Engineer: A tyrosine sits among tryptophan, phenylalanine and leucine side chains at this site on a bacterial DUF1826 domain-containing protein.

The target is: MPTDVTSFHVDSAPVEVDTWLCTYLGACSEGLANEDALLKVAITEIRAQLLMEYGGADDEGFAEFLHEHSYDSHYAPRPGAQPYAFGRFALWRIATRWPGSPVPPCVHRAPVNRPGEPRLLLIS

The starting minibinder is: RFVFSFGDGLQFEINEDEEEDSDDIDFKEIVREAMRHIAFVSDFGSDFIVRLDINDGRRIEFRFN

Computed backbone of the complex, before any changes:
């Protein structure tokens, strides 16, 4: 299961820290509404494959394995979901997943690299 | 032409005389908006990175505090 930035994911932090993102040149990131985001490790076929990779029981050790590999931070769109584009020149404040946050974290992904197309972005 | 510098030797050269309306990117607007956003984010107290993703997959990052 890929865990790179082109897979829909949330960023995690130990405390309240949001990031800022703006794209000025090239392909933009996309977001996914939280109600459209399915946690990948909760999808039966994916969880079974990850359990085989772990080689043990579905216990606290497996939960730690999922967390250590960031598998528990990645999402699939539900059928029919429509990701939204961040847009060029739009400065976005990206909510992170942190303990006690009053807001859901932002599920997002970077575009895949496109040959011959550089990108210019601000990341905080 | 314009030459844009981001403090760590990153430069863009832009030749306005050769810009076309329909498919050209207005690099002057890019620099203006980027500088405005950098100022805003810096005033907010955040560290930030300016990142250029090159078409062969290499990535150049300039980190600001």
């Amino acid at each position: 299961m890929p865990t790179d930035v082109t897979s829909f994911h949330v960023d995690s932090a130990p405390v309240e820290v949001d990031t800022w993102l703006c794209t000025y040149l090239g392909a933009c990131s996309e977001g996914l509404a939280n109600e459209d985001a399915l946690l990948k490790v909760a999808i039966t076929e994916i969880r079974a494959q990850l359990l085989m990779e772990y080689g043990g029981a579905d216990d606290e050790g497996f939960a730690e394995f999922l967390h250590e590999h960031s598998y528990d931070s990645h999402y699939a769109p539900r059928p029919g979901a429509q990701p939204y584009a961040f847009g060029r020149f739009a400065l976005w404040r990206i909510a992170t997943r942190w303990p006690g946050s009053p807001v859901p974290p932002c599920v997002h992904r970077a575009p895949v690299n496109r040959p011959g197309e550089p990108r210019l972005l601000l990341i905080s | 032409r314009f030459v844009f510098s981001f403090g760590d030797g990153l430069q863009f050269e832009i030749n306005e005389d050769e810009e076309e309306d329909s498919d050209d990117i207005d690099f002057k607007e890019i620099v203006r908006e980027a500088m405005r956003h950098i100022a805003f984010v810096s005033d907010f107290g955040s560290d930030f990175i300016v990142r250029l993703d090159i078409n062969d997959g290499r990535r150049i990052e300039f980190r600001f505090n």

Analyst: The structures and binding effects discussed here all come from prediction rather than measurement. Each step mutates the parent, the best binder so far, and is compared with it.

Engineer: Binder F48, on strand 3, rests against target S124. What does F48K do?

Analyst: It is predicted to be harmless but no improvement, so the parent stays. The complex cannot be modelled reliably, leaving the lysine's contacts unknown.

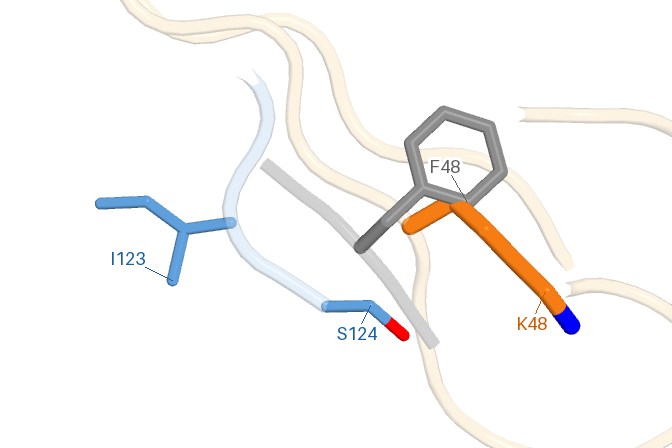
F48K near target I123 and S124, with the old side chain gray, the new one orange and target residues blue. Only one of the repeated predictions is pictured each time, with dashes for its possible hydrogen bonds; the text counts only contacts that most of the models share.

Engineer: On helix 2, H37 hydrogen-bonds to target Y24 and lies against it and L91. And H37I?

Analyst: Predicted affinity falls, and H37 stays. No dependable pose emerges, but isoleucine's side chain cannot make that hydrogen bond, a plausible cost.

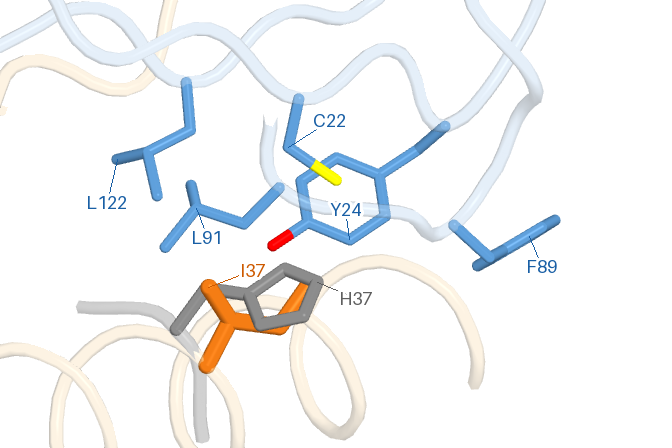
H37I beside target C22, Y24 and L91.

Engineer: Take I30L, D47M and V50E together. I30 touches target Y24 and F89, D47 has a backbone hydrogen bond to S124, and V50 grazes L120 and L121.

Analyst: The set is predicted to be harmful and is dropped. Its placement is uncertain. A charge near the target's leucines may be unfavorable, but no mutation is isolated.

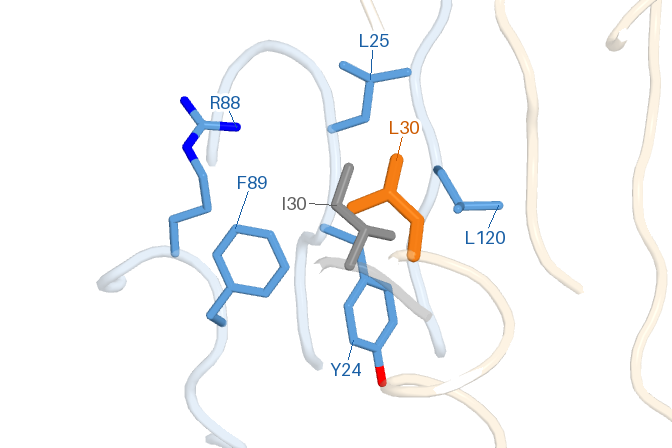
I30L near target Y24, L25 and F89.

Engineer: What about E33D, I38M and F48N? E33 meets target F89, I38 brushes L122, and F48 contacts S124.

Analyst: The modelled interaction gets weaker, so the parent stands. Without a trustworthy structure, I can only suggest that shorter polar side chains cover the target less well.

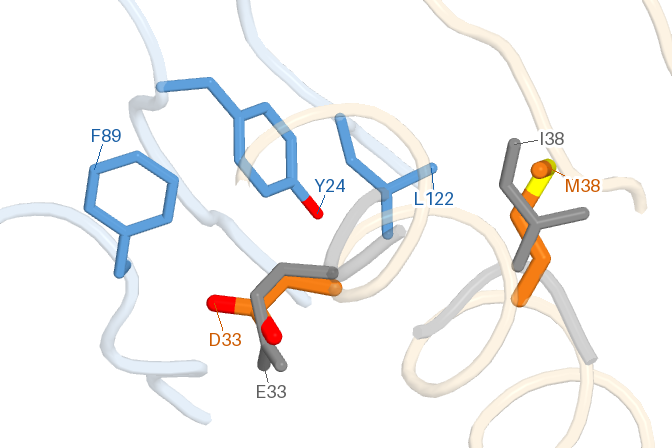
E33D and I38M with target Y24, F89 and L122.

Engineer: Next come V41L, F48V, D53I and N55S. V41 touches target W20 and L91, F48 meets S124, D53 forms a salt bridge with R119, and N55 contacts P115 and G116.

Analyst: Predicted affinity rises, making this the parent. L41 adds target L122, which V48 also reaches. I53 gives up the salt bridge but keeps its backbone bond to R119 and adds L121, while S55 retains G116. Better coverage of the target's leucines may explain the joint gain.

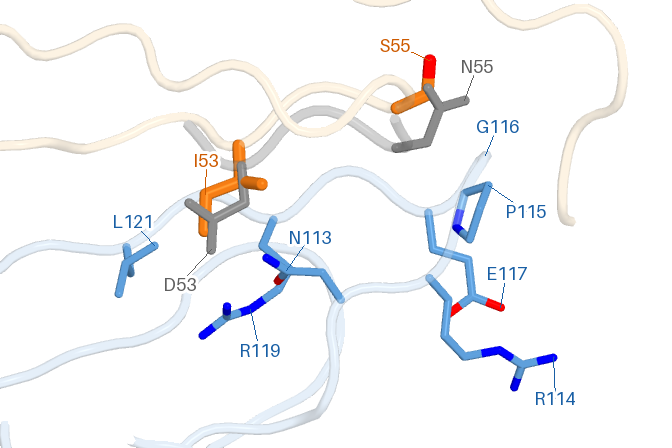
D53I and N55S near target P115, G116, R119 and L121.

Engineer: How do E16L, D24G, I38L and S42L fare? I38 skims target L122, and the others have no consistent contact.

Analyst: Predicted affinity hardly moves, and none is kept. L16 and L38 only graze target L25 and L122, respectively, and the other two make no lasting contact, probably too little to matter.

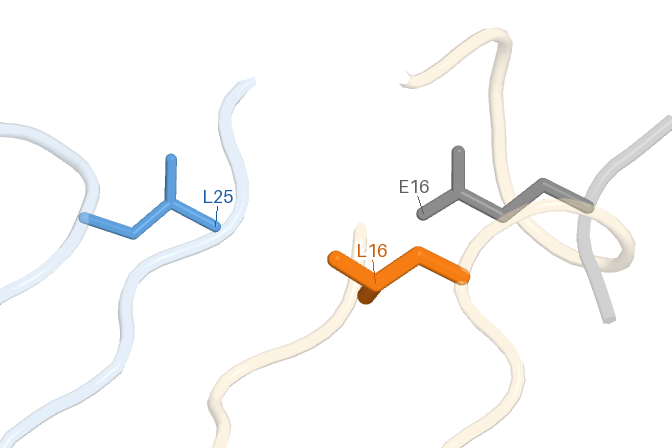
E16L near target L25, with the old binder laid onto the new pose.

Engineer: And E16K alone, reversing a charge that has no regular partner on the target?

Analyst: It is expected to leave affinity about level, so E16 remains. Lysine finds no partner either, suggesting a peripheral position.

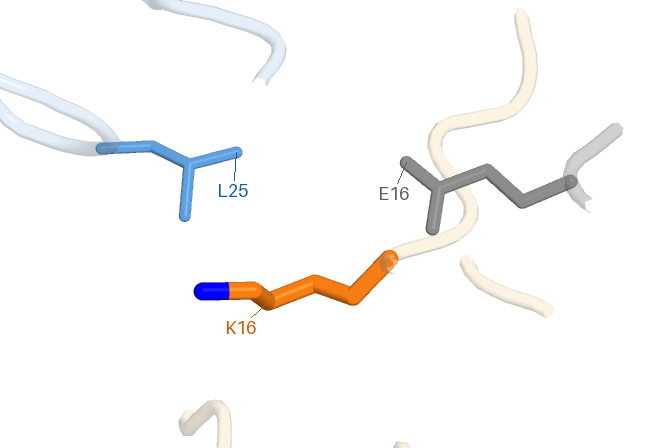
E16K near target L25, with the old binder superimposed on the new pose.

Engineer: Consider I38H, L41F and R51F. I38 brushes target L122, L41 contacts W20, L91 and L122, and R51 lies against L121 and I123.

Analyst: Predicted affinity falls sharply, and the set is discarded. There is no reliable pose. Rings at binder positions 38 and 41 might crowd the interface, though R51F could also contribute.

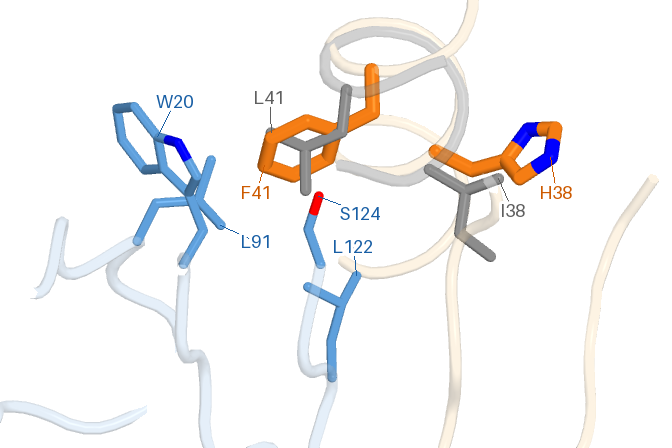
L41F and I38H among target W20, L91 and L122.

Engineer: What of D23R, A34M and S46I? D23 has no stable contact, A34 touches target Y24, and S46 just reaches S124.

Analyst: These are predicted to be helpful and are carried forward. M34 stays on target Y24, I46 meets W20, and R23 remains unengaged. More nonpolar surface against those rings may outweigh losses elsewhere, including binder D47's bond to target S124.

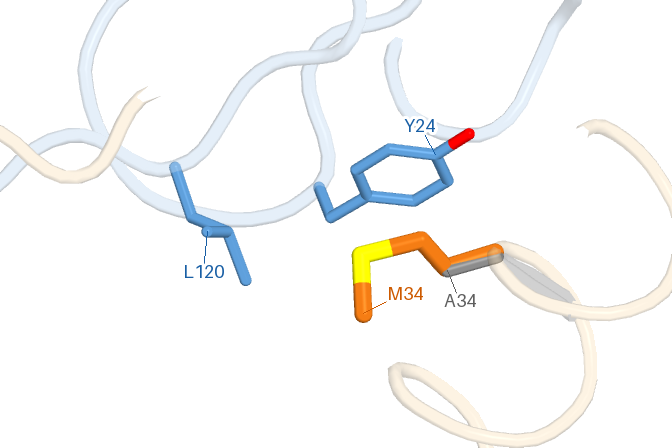
A34M beside target Y24 and L120.

Engineer: Binder F40 leans on target L91. What happens with F40R?

Analyst: The modelled interaction gets weaker, so F40 stays. Arginine holds no steady contact, which suggests that this patch needs a nonpolar partner.

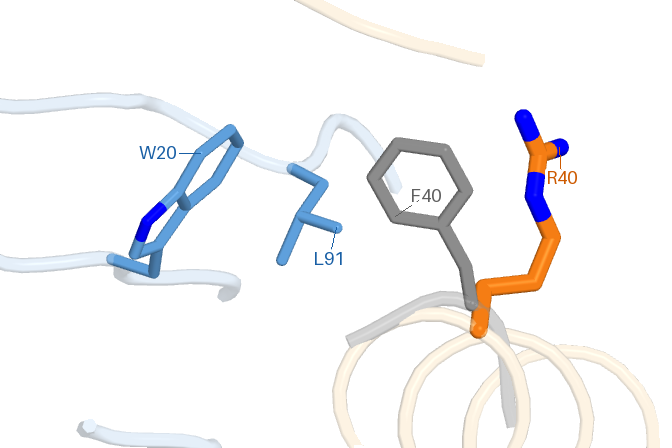
F40R near target W20 and L91.

Engineer: Now E19D, E33N and I49T. E19 lacks a regular contact, E33 touches target F89, and I49 pairs with the backbone of I123.

Analyst: They are predicted to be harmless, without a gain, and are not adopted. The pose shifts, yet N33 and T49 keep those contacts. Backbone pairing probably tolerates the different side chain.

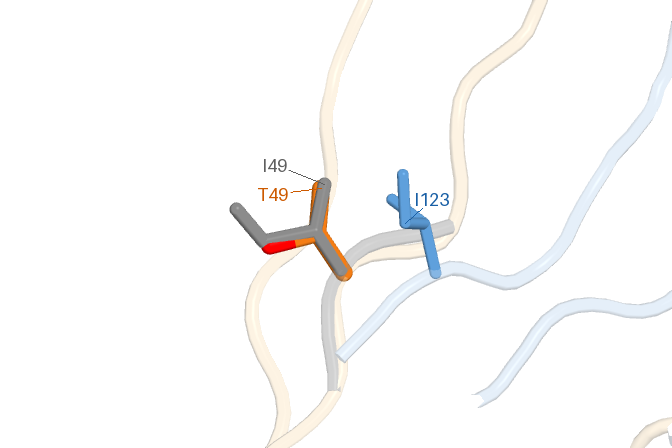
I49T beside target I123.

Engineer: L52 sits against target L120. Does L52I matter?

Analyst: It is expected to reduce affinity, so the parent is retained. Isoleucine still meets L120, but the binder shifts and its H37 loses target C22. Branching nearer the backbone may fit less well.

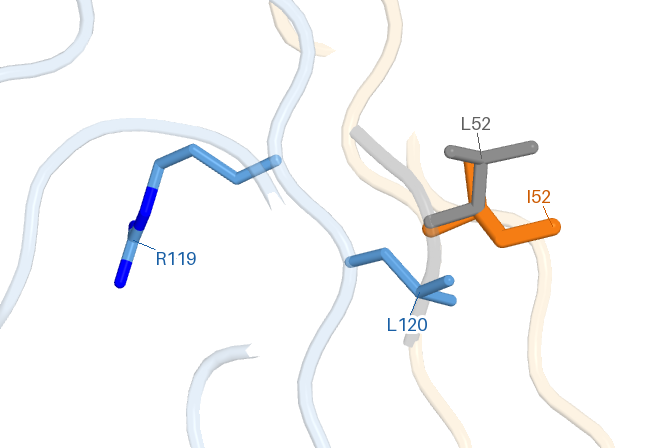
L52I with target R119 and L120.

Engineer: R51 touches target L121 and bonds to its backbone. What about R51Y?

Analyst: Predicted affinity is essentially unchanged, and R51 stays. Tyrosine preserves both interactions and adds target I123, so the backbone bond may count for more than extra side-chain contact.

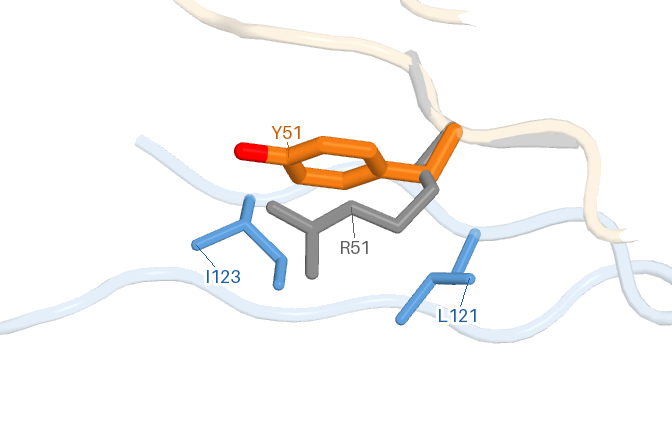
R51Y alongside target L121 and I123.

Engineer: Back on helix 2, E29 contacts target F89. And E29R?

Analyst: The modelled interaction gets stronger, and R29 joins the parent. It still meets F89, in a shifted pose. Arginine's positive charge may suit an aromatic ring better than glutamate's negative one, although the contacts alone do not establish why.

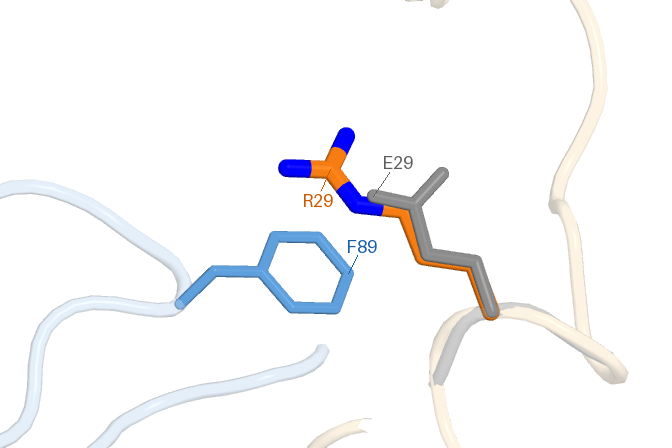
E29R beside target F89.

Engineer: V50 lightly touches target L120, L121 and L122. What does V50I bring?

Analyst: Little changes in predicted affinity, so V50 remains. Both I50 and binder L41 now rest on target L122, and the contacts do not explain why that brings no benefit.

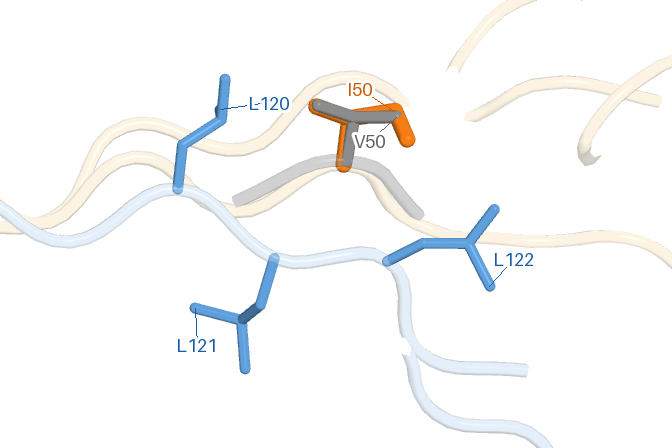
V50I near target L120, L121 and L122.

Engineer: Take S5I, R29I and H37F. S5 touches target W92, R29 meets F89, and H37 hydrogen-bonds to Y24.

Analyst: Together they are predicted to be very harmful and are rejected. No credible pose results. Like isoleucine earlier, phenylalanine at position 37 cannot supply the hydrogen bond, but the other mutations may share the blame.

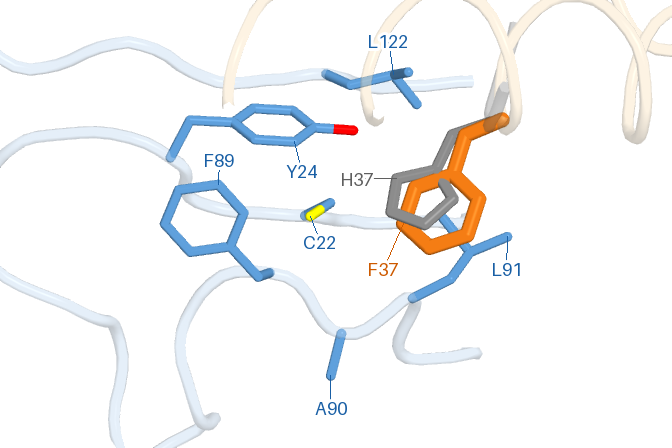
H37F among target C22, Y24, F89 and L91.

Engineer: How about F6K, L41I, R51H and L52V? F6 contacts target V103, L41 meets W20 and L91, R51 touches L121, and L52 touches L120.

Analyst: The modelled interaction gets much weaker, and the parent holds. K6 moves to target Y84 while the other three keep their partners, so contacts explain little. Valine branches near the backbone, as in L52I, which may be part of the cost.

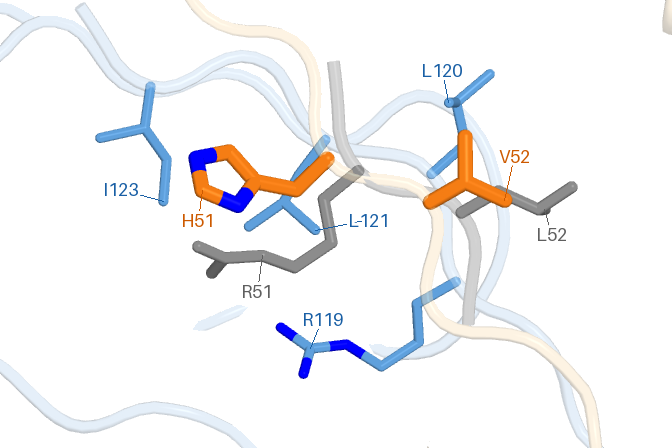
R51H and L52V with target L120, L121 and I123.

Engineer: And E33Q, L52F and I54D? E33 lies on target F89 and L52 on L120, while I54 grazes P118.

Analyst: The combination is expected to enhance affinity and becomes the parent. Q33 touches target Y24 and hydrogen-bonds to the backbone of F89. F52 spans P118 and L120, while D54 only skims P118. The new bond and broader ring may both help, though neither is isolated.

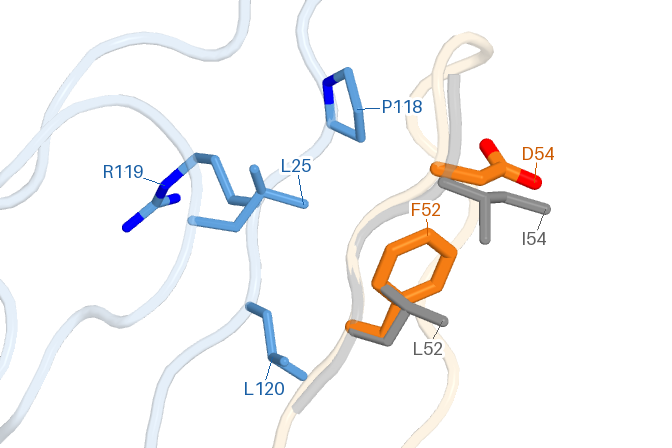
L52F and I54D near target P118, R119 and L120.

Engineer: Which design is best overall?

Analyst: That one, with a confidently modelled interface and predicted affinity far above the start. It carries D23R, E29R, E33Q, A34M, V41L, S46I, F48V, L52F, D53I, I54D and N55S.

Its sequence is: RFVFSFGDGLQFEINEDEEEDSRDIDFKRIVRQMMRHIAFLSDFGIDVIVRFIDSDGRRIEFRFN

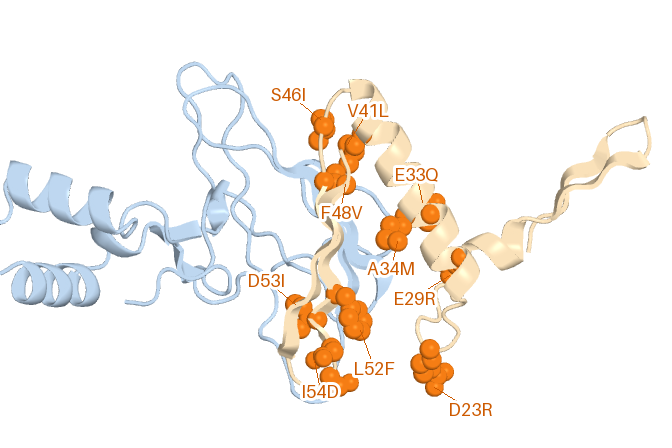
The final complex, with the target pale blue, the binder pale orange and side chains that differ from the start as orange spheres.

Engineer: So what does this target want from a binder?

Analyst: The predictions favor a helix covering its aromatic patch and a strand pairing with its backbone. On the helix, they favor arginine at 29 against target F89, histidine at 37 bonding to Y24, and phenylalanine at 40 against L91. Nonpolar side chains at binder positions 30, 34, 41 and 46 cover target Y24 and W20, and glutamine at 33 adds a hydrogen bond, though their support comes only from combined mutations.

On the strand, binder positions 49, 51 and 53 pair with target I123, L121 and R119 and accept some side-chain variety, while nonpolar residues at 48 and 52 cover L122 and L120. The predictions argue against removing the hydrogen bond at 37, putting arginine at 40, branching near the backbone at 52 and, less certainly, adding rings at 38 and 41.